Let's begin with a phenylalanine. It sat on a helix of our target, the nitrogen fixation protein NifQ, in a site where it was joined by methionine, leucine and valine side chains and bordered by proline-containing loops. Our binder was a 70-residue miniprotein. Every structure and binding outcome here was estimated by computation, and none was measured.

Here is the target: MSDSLHAMLMSGGTGDPFDRHVLACAIASGFAPPDRLLTNTLALSLTDLRLLLETLFPHALGLLDVHPPWRGPQADEPEEPDLRALLYEGRTLGGDPTMARWLTRIITRRSLGAAHLWEDLGLSSRADLVRLMDRHFAPLAARNPGMRWKKFFYRSMCERDGVLLCKAPNCEVCEDYALCFVPDEAPHPATLPLTATPESPRV

And here is the starting binder: MLKEIYEELEKEKKALVKLKDETMEELINNYGFSPEEAYAYVKEHMFLEILELSAARYFVKEMIEKEEKK

Folding the sequences together gives this model.
């Protein structure tokens, strides 16, 4: 189903082929088993989902006919507003603000997942995620010295706002970002000590 | 005529969406499915067909628009 849906989405429509690839991946992974609602997994209202489809995948508007009648995005987790702000403020200048808004919401919601961010976005590779960030969030992406993206996001929110998203007691004295915000675990650096450092650079 | 094909594809899509809803109701009411199980079934078996009809209808619309620009 997921591969078939991605192929159908890419079979038509308008817009940049890479942008369409990214959004097609997010849609296909957000609609595949386990049975999740696209509005929840994309963090988009039905109005925004309809606009996205009309803009990039008008041949796929039938997705709205198969969406269950219980609609609407799931409520934010506590870190989502701050992460959306980080992403949107870090958007590439001169880009499409509507596309940036959609990607901001999608990336934020998928950052709550347990896997690597590129996997949670349904992308084909980490390279796709790097390209996505360099294209749509270039100022923010330039600040990432090679950290895993979810770790980078949570560290950046901690530094910007002084907000305790990283469970501050363990991060207050920790300037070694290689030790913070390990993927798949809570933002609780004390439980993910030095073993997650660069001596173990896995994808 | 392309406009007639366009309208026929819309009718077929609406009929299949209605059948999807009726199938879900039958699975829930007569076969003991939860709403989530019924949704998973129709998604697995009917979803792509509905999307393919929607895409075909869109493609016919593009053909109509091309003819009207000539």
């Amino acid at each position: 189903m997921s591969d078939s849906l991605h192929a159908m989405l890419m079979s038509g429509g308008t817009g940049d082929p890479f942008d369409r690839h990214v959004l097609a991946c997010a849609i296909a992974s957000g609609f595949a088993p386990p049975d999740r609602l696209l509005t929840n997994t994309l963090a988009l209202s039905l109005t925004d989902l309809r606009l996205l489809l009309e803009t990039l995948f008008p041949h796929a508007l039938g997705l709205l006919d198969v969406h269950p009648p219980w609609r609407g995005p799931q409520a934010d987790e506590p870190e989502e507003p701050d992460l959306r702000a980080l992403l949107y403020e870090g958007r590439t200048l001169g880009g499409d603000p509507t596309m940036a808004r959609w990607l901001t919401r999608i990336i934020t919601r998928r950052s709550l997942g347990a896997a690597h961010l590129w996997e949670d976005l349904g992308l084909s590779s980490r390279a796709d995620l790097v390209r996505l960030m360099d294209r749509h969030f270039a100022p923010l992406a330039a600040r990432n010295p090679g950290m895993r993206w979810k770790k980078f996001f949570y560290r950046s929110m901690c530094e910007r706002d002084g907000v305790l998203l990283c469970k501050a007691p363990n991060c207050e004295v920790c300037e070694d970002y290689a030790l913070c915000f390990v993927p798949d675990e809570a933002p609780h650096p004390a439980t993910l000590p030095l073993t997650a450092t660069p001596e173990s650079p896995r994808v | 005529m392309l406009k007639e094909i366009y309208e026929e594809l819309e009718k077929e899509k609406k009929a299949l969406v209605k059948l999807k809803d009726e199938t879900m109701e039958e699975l829930i009411n007569n076969y003991g499915f939860s709403p989530e199980e019924a949704y998973a079934y129709v998604k697995e078996h009917m979803f792509l067909e509905i999307l393919e009809l929607s895409a075909a209808r869109y493609f016919v619309k593009e053909m109509i628009e091309k003819e009207e620009k000539k």

The binder's second helix made most of the contacts, lying across the target's F31, L63 and V66 and reaching P58 and H59. From its first helix, K13 formed a salt bridge with the target's D65. A script chose the swaps, always applying them to the best design so far, which I'll call the baseline.

Round one was S54->G, on the second helix, where the serine had hydrogen-bonded to the backbone of the target's G62. The swap was computed to be about neutral, and the baseline stayed. Glycine only grazed the target's H59, and the binder's K43 lost touch with target M1. That hydrogen bond seemed dispensable here.

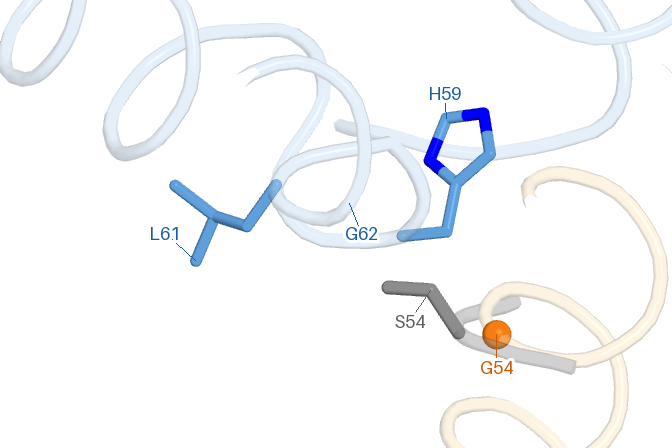
S54->G is shown near target H59, L61 and G62, with the old side chain in gray, the new in orange and target residues in blue. Only one of the repeated predictions is pictured each time, with dashes for its possible hydrogen bonds; a bond that most other predictions lack is treated as absent in the text.

Round two paired Y39->K with L51->A, both on the second helix. The tyrosine had rested on the target's P68, and the leucine against its M8, G62 and L63. The pair underperformed badly in silico and was dropped. No reliable binding arrangement emerged. Stripping nonpolar surface from separate parts of the helix probably cost too much, though we can't divide the blame.

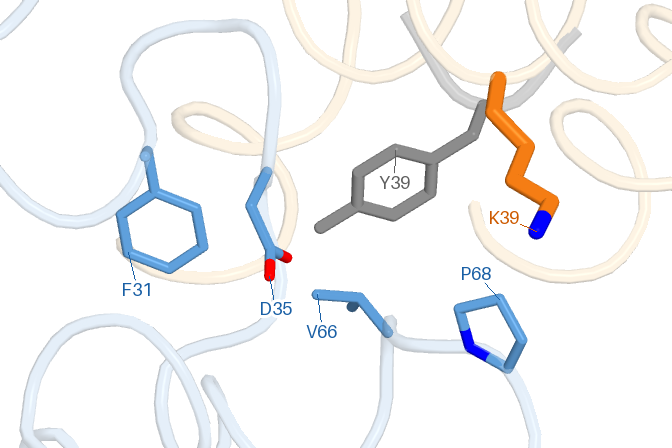
Y39->K is shown with target F31, D35, V66 and P68.

Round three moved to the first helix for M24->F, where methionine had made no consistent contact with the target. This design outperformed the start in silico and became the baseline. The phenylalanine made no consistent contact either, but other things shifted. The binder's A40 now met target P34, and its K43 gained hydrogen bonds to the target backbone at P33 and R36. Meanwhile K43 left target M1, and S54 lost its bond to target G62. Perhaps the ring adjusted how the binder's helices sat together, but its own contacts don't explain the gain.

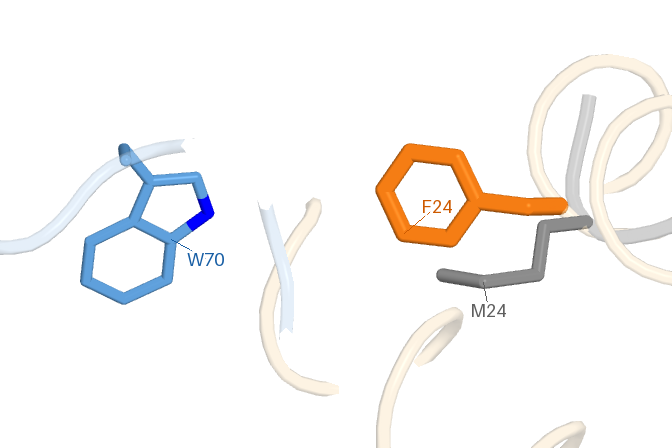
M24->F is shown with target W70.

In round four the swap was S54->A. By now this serine only brushed the target's H59, G62 and D65. Alanine was expected to hurt, so serine stayed. The new residue still skimmed target H59 and G62. With so little changed, and glycine tolerated on the earlier baseline, the contacts offered no clear reason.

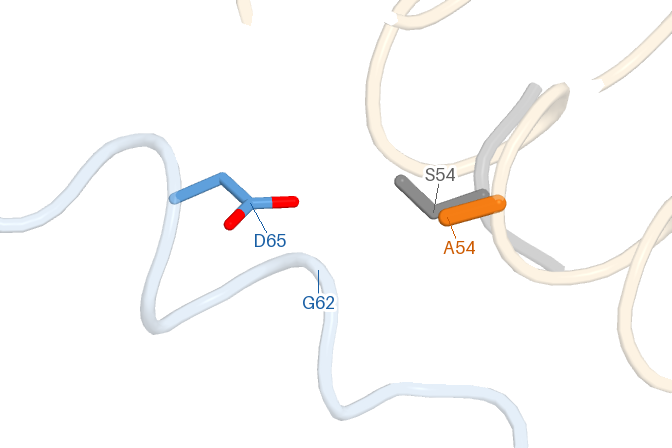
S54->A is shown beside target G62 and D65.

Round five tried Y58->F, farther along the second helix, where the tyrosine lay against the target's P58 and H59. The swap was computed to be strongly unfavorable and was discarded. Phenylalanine kept those same partners, yet far away the binder's A40 came off target P34, and K43 lost its bonds to the backbone of target F31 and P33. So the hydroxyl may have influenced how the whole helix was seated, although no local contact showed how.

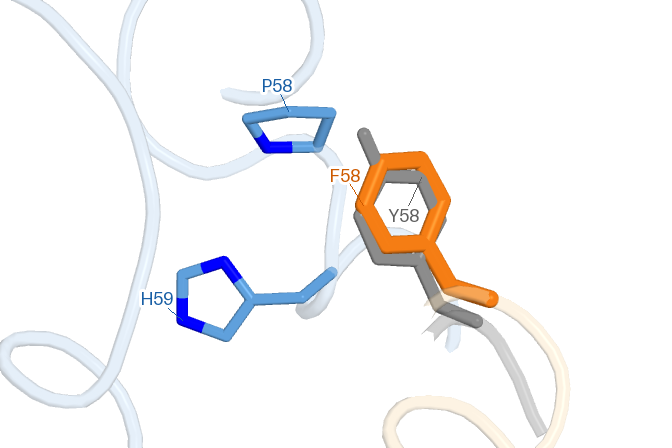
Y58->F is shown against target P58 and H59.

Round six was K61->R, at a second-helix lysine with no regular partner on the target. It underperformed the baseline in silico, and lysine was retained. Arginine kept the positive charge and found no regular partner either, which left the result unexplained.

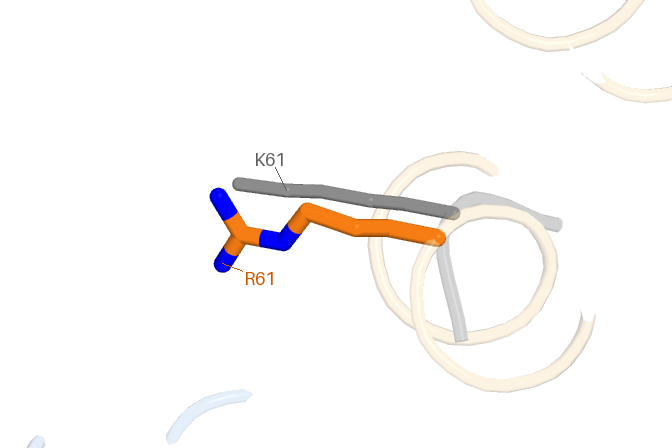
K61->R is shown with no target residue near enough to draw.

With round seven came Y58->L, replacing the ring that leaned on target P58 and H59 with a branched aliphatic group. This was expected to hurt a great deal, and the baseline stood. The binder could no longer be placed with confidence. Aromatic rings often stack well on proline and histidine, and being greasy was apparently not enough, although round five suggested that a ring alone wasn't either.

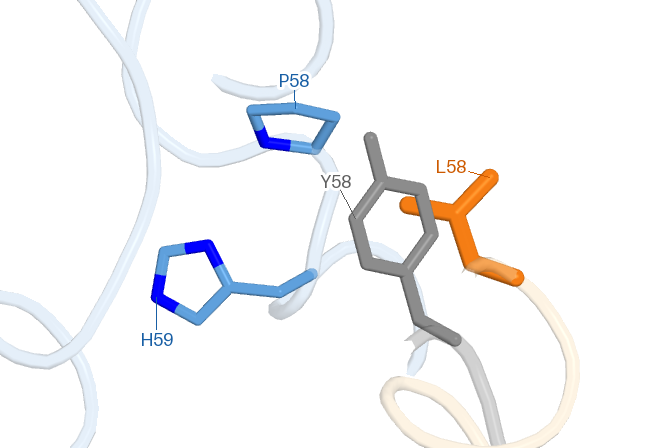
Y58->L is shown with target P58 and H59.

Round eight took A40->K, early in the second helix, where alanine nestled against the target's loop at P34 and D35. In silico it was roughly a tie, so alanine remained. Lysine kept the P34 contact but not the one with D35, and the binder's S54 regained its bond to target G62. You might have expected a salt bridge to that aspartate, but none appeared. The position seemed simply to accommodate a long, flexible chain.

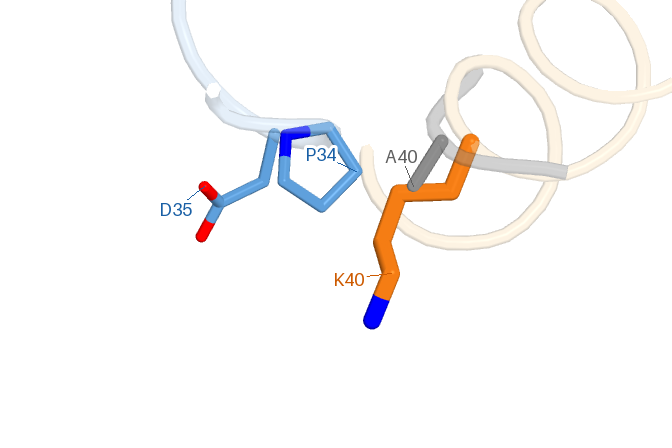
A40->K is shown next to target P34 and D35.

Round nine combined E36->Q and L51->I. The glutamate, early in the second helix, had no lasting target contact, while the leucine sat on target M8, G62 and L63. Together they were computed to make little difference, and neither was carried forward. Glutamine also stayed clear of the target, and isoleucine settled against its F31, L63 and V66. It looked as though this nonpolar patch could accept a different hydrophobic shape of the same size.

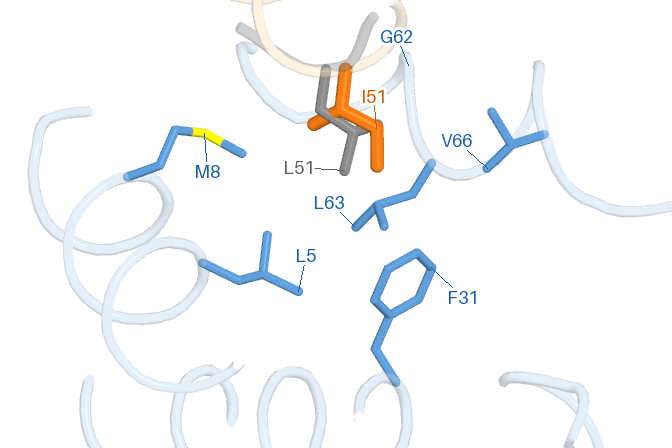
L51->I is shown among target L5, M8, F31, G62, L63 and V66.

Round ten was Y58->V, again at the tyrosine covering target P58 and H59. Valine underperformed by a wide margin in silico and was set aside. The prediction yielded no trustworthy placement of the binder. Taking phenylalanine, leucine and valine together, I'd infer that this spot favored the complete tyrosine, with its reach, ring and hydroxyl.

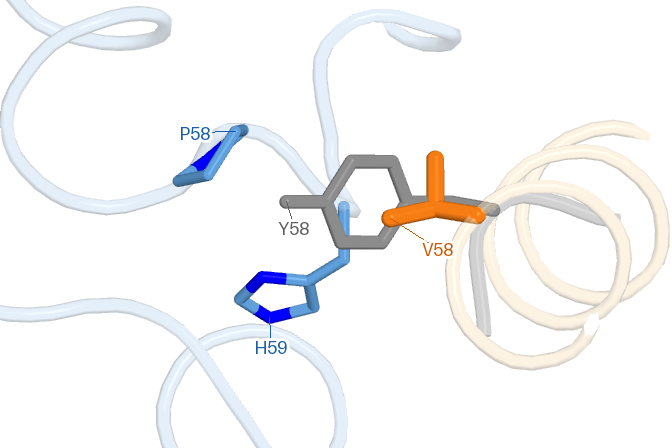
Y58->V is shown facing target P58 and H59.

In round eleven, A40->I replaced the alanine beside target P34 and D35. The swap was computed to be unfavorable and wasn't kept. Isoleucine made only glancing contact with D35, and the binder's K43 lost its bond to the backbone of target P33. Unlike lysine, isoleucine branches right next to the backbone, so it may have been unable to bend away from the loop.

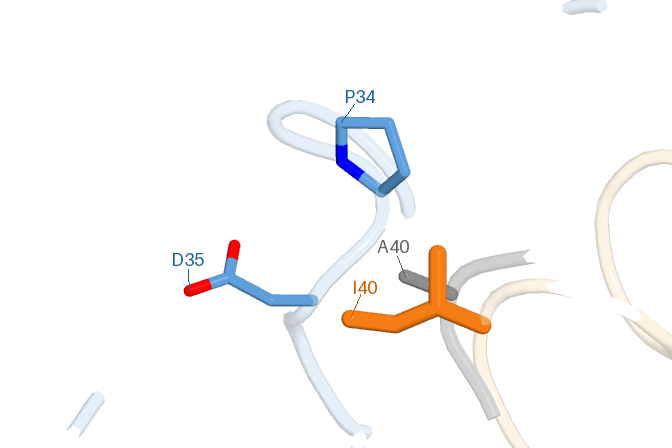
A40->I is shown alongside target P34 and D35.

Round twelve went next door for Y39->I. In the baseline, this tyrosine pressed against the target's L37 and P68. The change was expected to hurt severely, and tyrosine stayed. Isoleucine held no stable target contact, the binder's A40 slipped off target P34, and K43 lost its bond to target P33. Presumably the long aromatic side chain had spanned the target's loops and steadied its own neighbors.

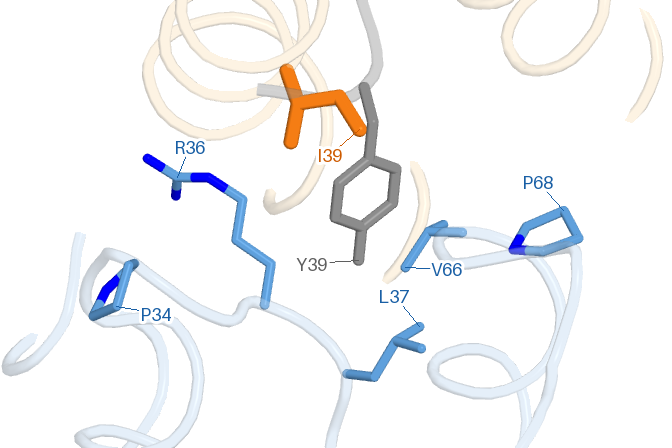
Y39->I is shown with target P34, R36, L37, V66 and P68.

Round thirteen put E36->Q together with F47->A. The glutamate had no persistent partner, and the phenylalanine, midway along the second helix, lay against target F31 and V66. The pair outperformed the baseline in silico, so both swaps joined M24->F in a new baseline. Alanine still touched F31 and V66, glutamine lightly brushed target D35 and R71, and the binder's S54 recovered its bond to target G62. A smaller side chain may have let the helix settle, or removing a negative charge near D35 may have eased repulsion. Neither swap was tried alone, so neither gets individual credit.

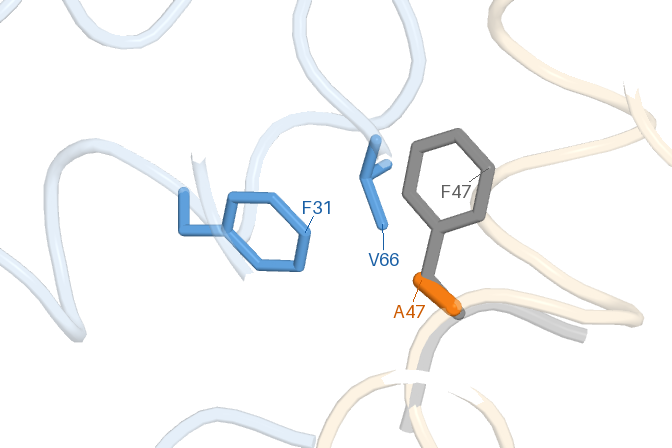
F47->A is shown opposite target F31 and V66.

Round fourteen brought K43->F and I50->M, both on the second helix. The lysine had hydrogen-bonded to the target backbone at F31, P33 and R36 while lying along F31 and P34, and the isoleucine had touched target V66. This combination was computed to be highly unfavorable, leaving the baseline unchanged. Phenylalanine met target F31, R36 and V66, and methionine met D65 and V66. The binder's E44 even gained a salt bridge to target R36, and its L51 reached target A60. But binder A40 lost target P34 and D35, and binder A47 lost target F31. A phenyl ring cannot donate lysine's hydrogen bonds, which is a plausible cause, although methionine may have contributed.

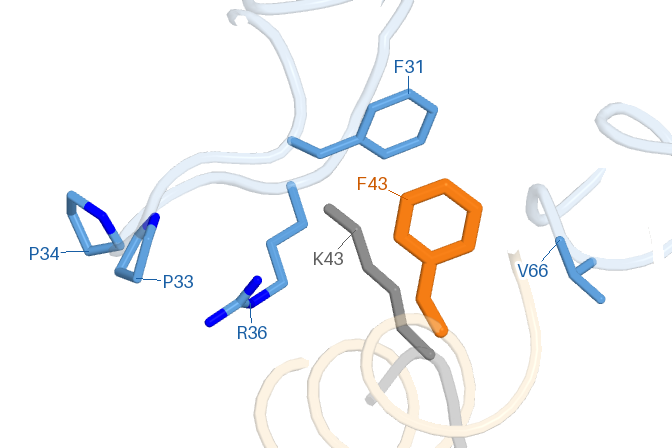
K43->F is shown amid target F31, P33, P34, R36 and V66.

Round fifteen was L51->D, at the leucine seated on target M8, G62 and L63. In silico it underperformed drastically, and it was rejected. The binder adopted a different position, with the aspartate just grazing target D161. Burying a carboxylate among nonpolar side chains is costly, which likely disfavored the original arrangement.

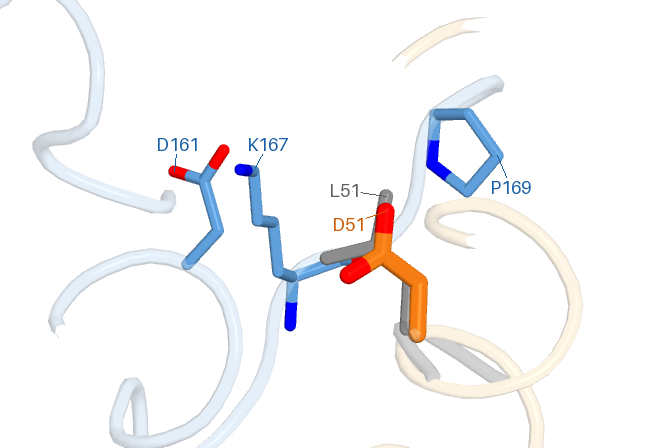
L51->D is shown with the old binder superimposed on the new pose, near target D161, K167 and P169.

The best design overall was therefore the one from round thirteen, carrying M24->F, E36->Q and F47->A. It far outperformed the start in silico, and its interface was predicted with confidence.

Here is its sequence: MLKEIYEELEKEKKALVKLKDETFEELINNYGFSPQEAYAYVKEHMALEILELSAARYFVKEMIEKEEKK

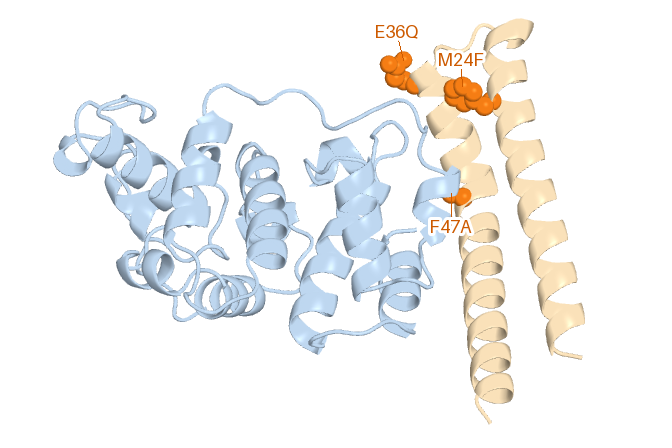
The whole final complex is shown with the target in pale blue, the binder in pale orange and side chains that differ from the start as orange spheres.

So what did this target want? The predictions favored a binder helix with tyrosine at 39, against the target's D35, L37 and P68, and tyrosine at 58, against its P58 and H59. Between them, they favored lysine at 43 to bond with the target's backbone, and leucine or perhaps isoleucine at 51 for the nonpolar patch around target L63. Alanine sufficed at 40, and also at 47 in the company of glutamine at 36. The binder's I50 covered target V66, while its K13, V17 and K20 engaged target D65, though none was tested alone. Phenylalanine at 24 appeared to help indirectly.

The predictions argued most strongly against replacing either tyrosine, putting a negative charge at 51, or combining phenylalanine at 43 with methionine at 50. They also disfavored isoleucine at 40 and, for unclear reasons, alanine at 54 and arginine at 61. Several disfavored swaps disturbed K43's hydrogen bonds from elsewhere on the helix, so the predictions favored keeping that lysine seated against the target's loop.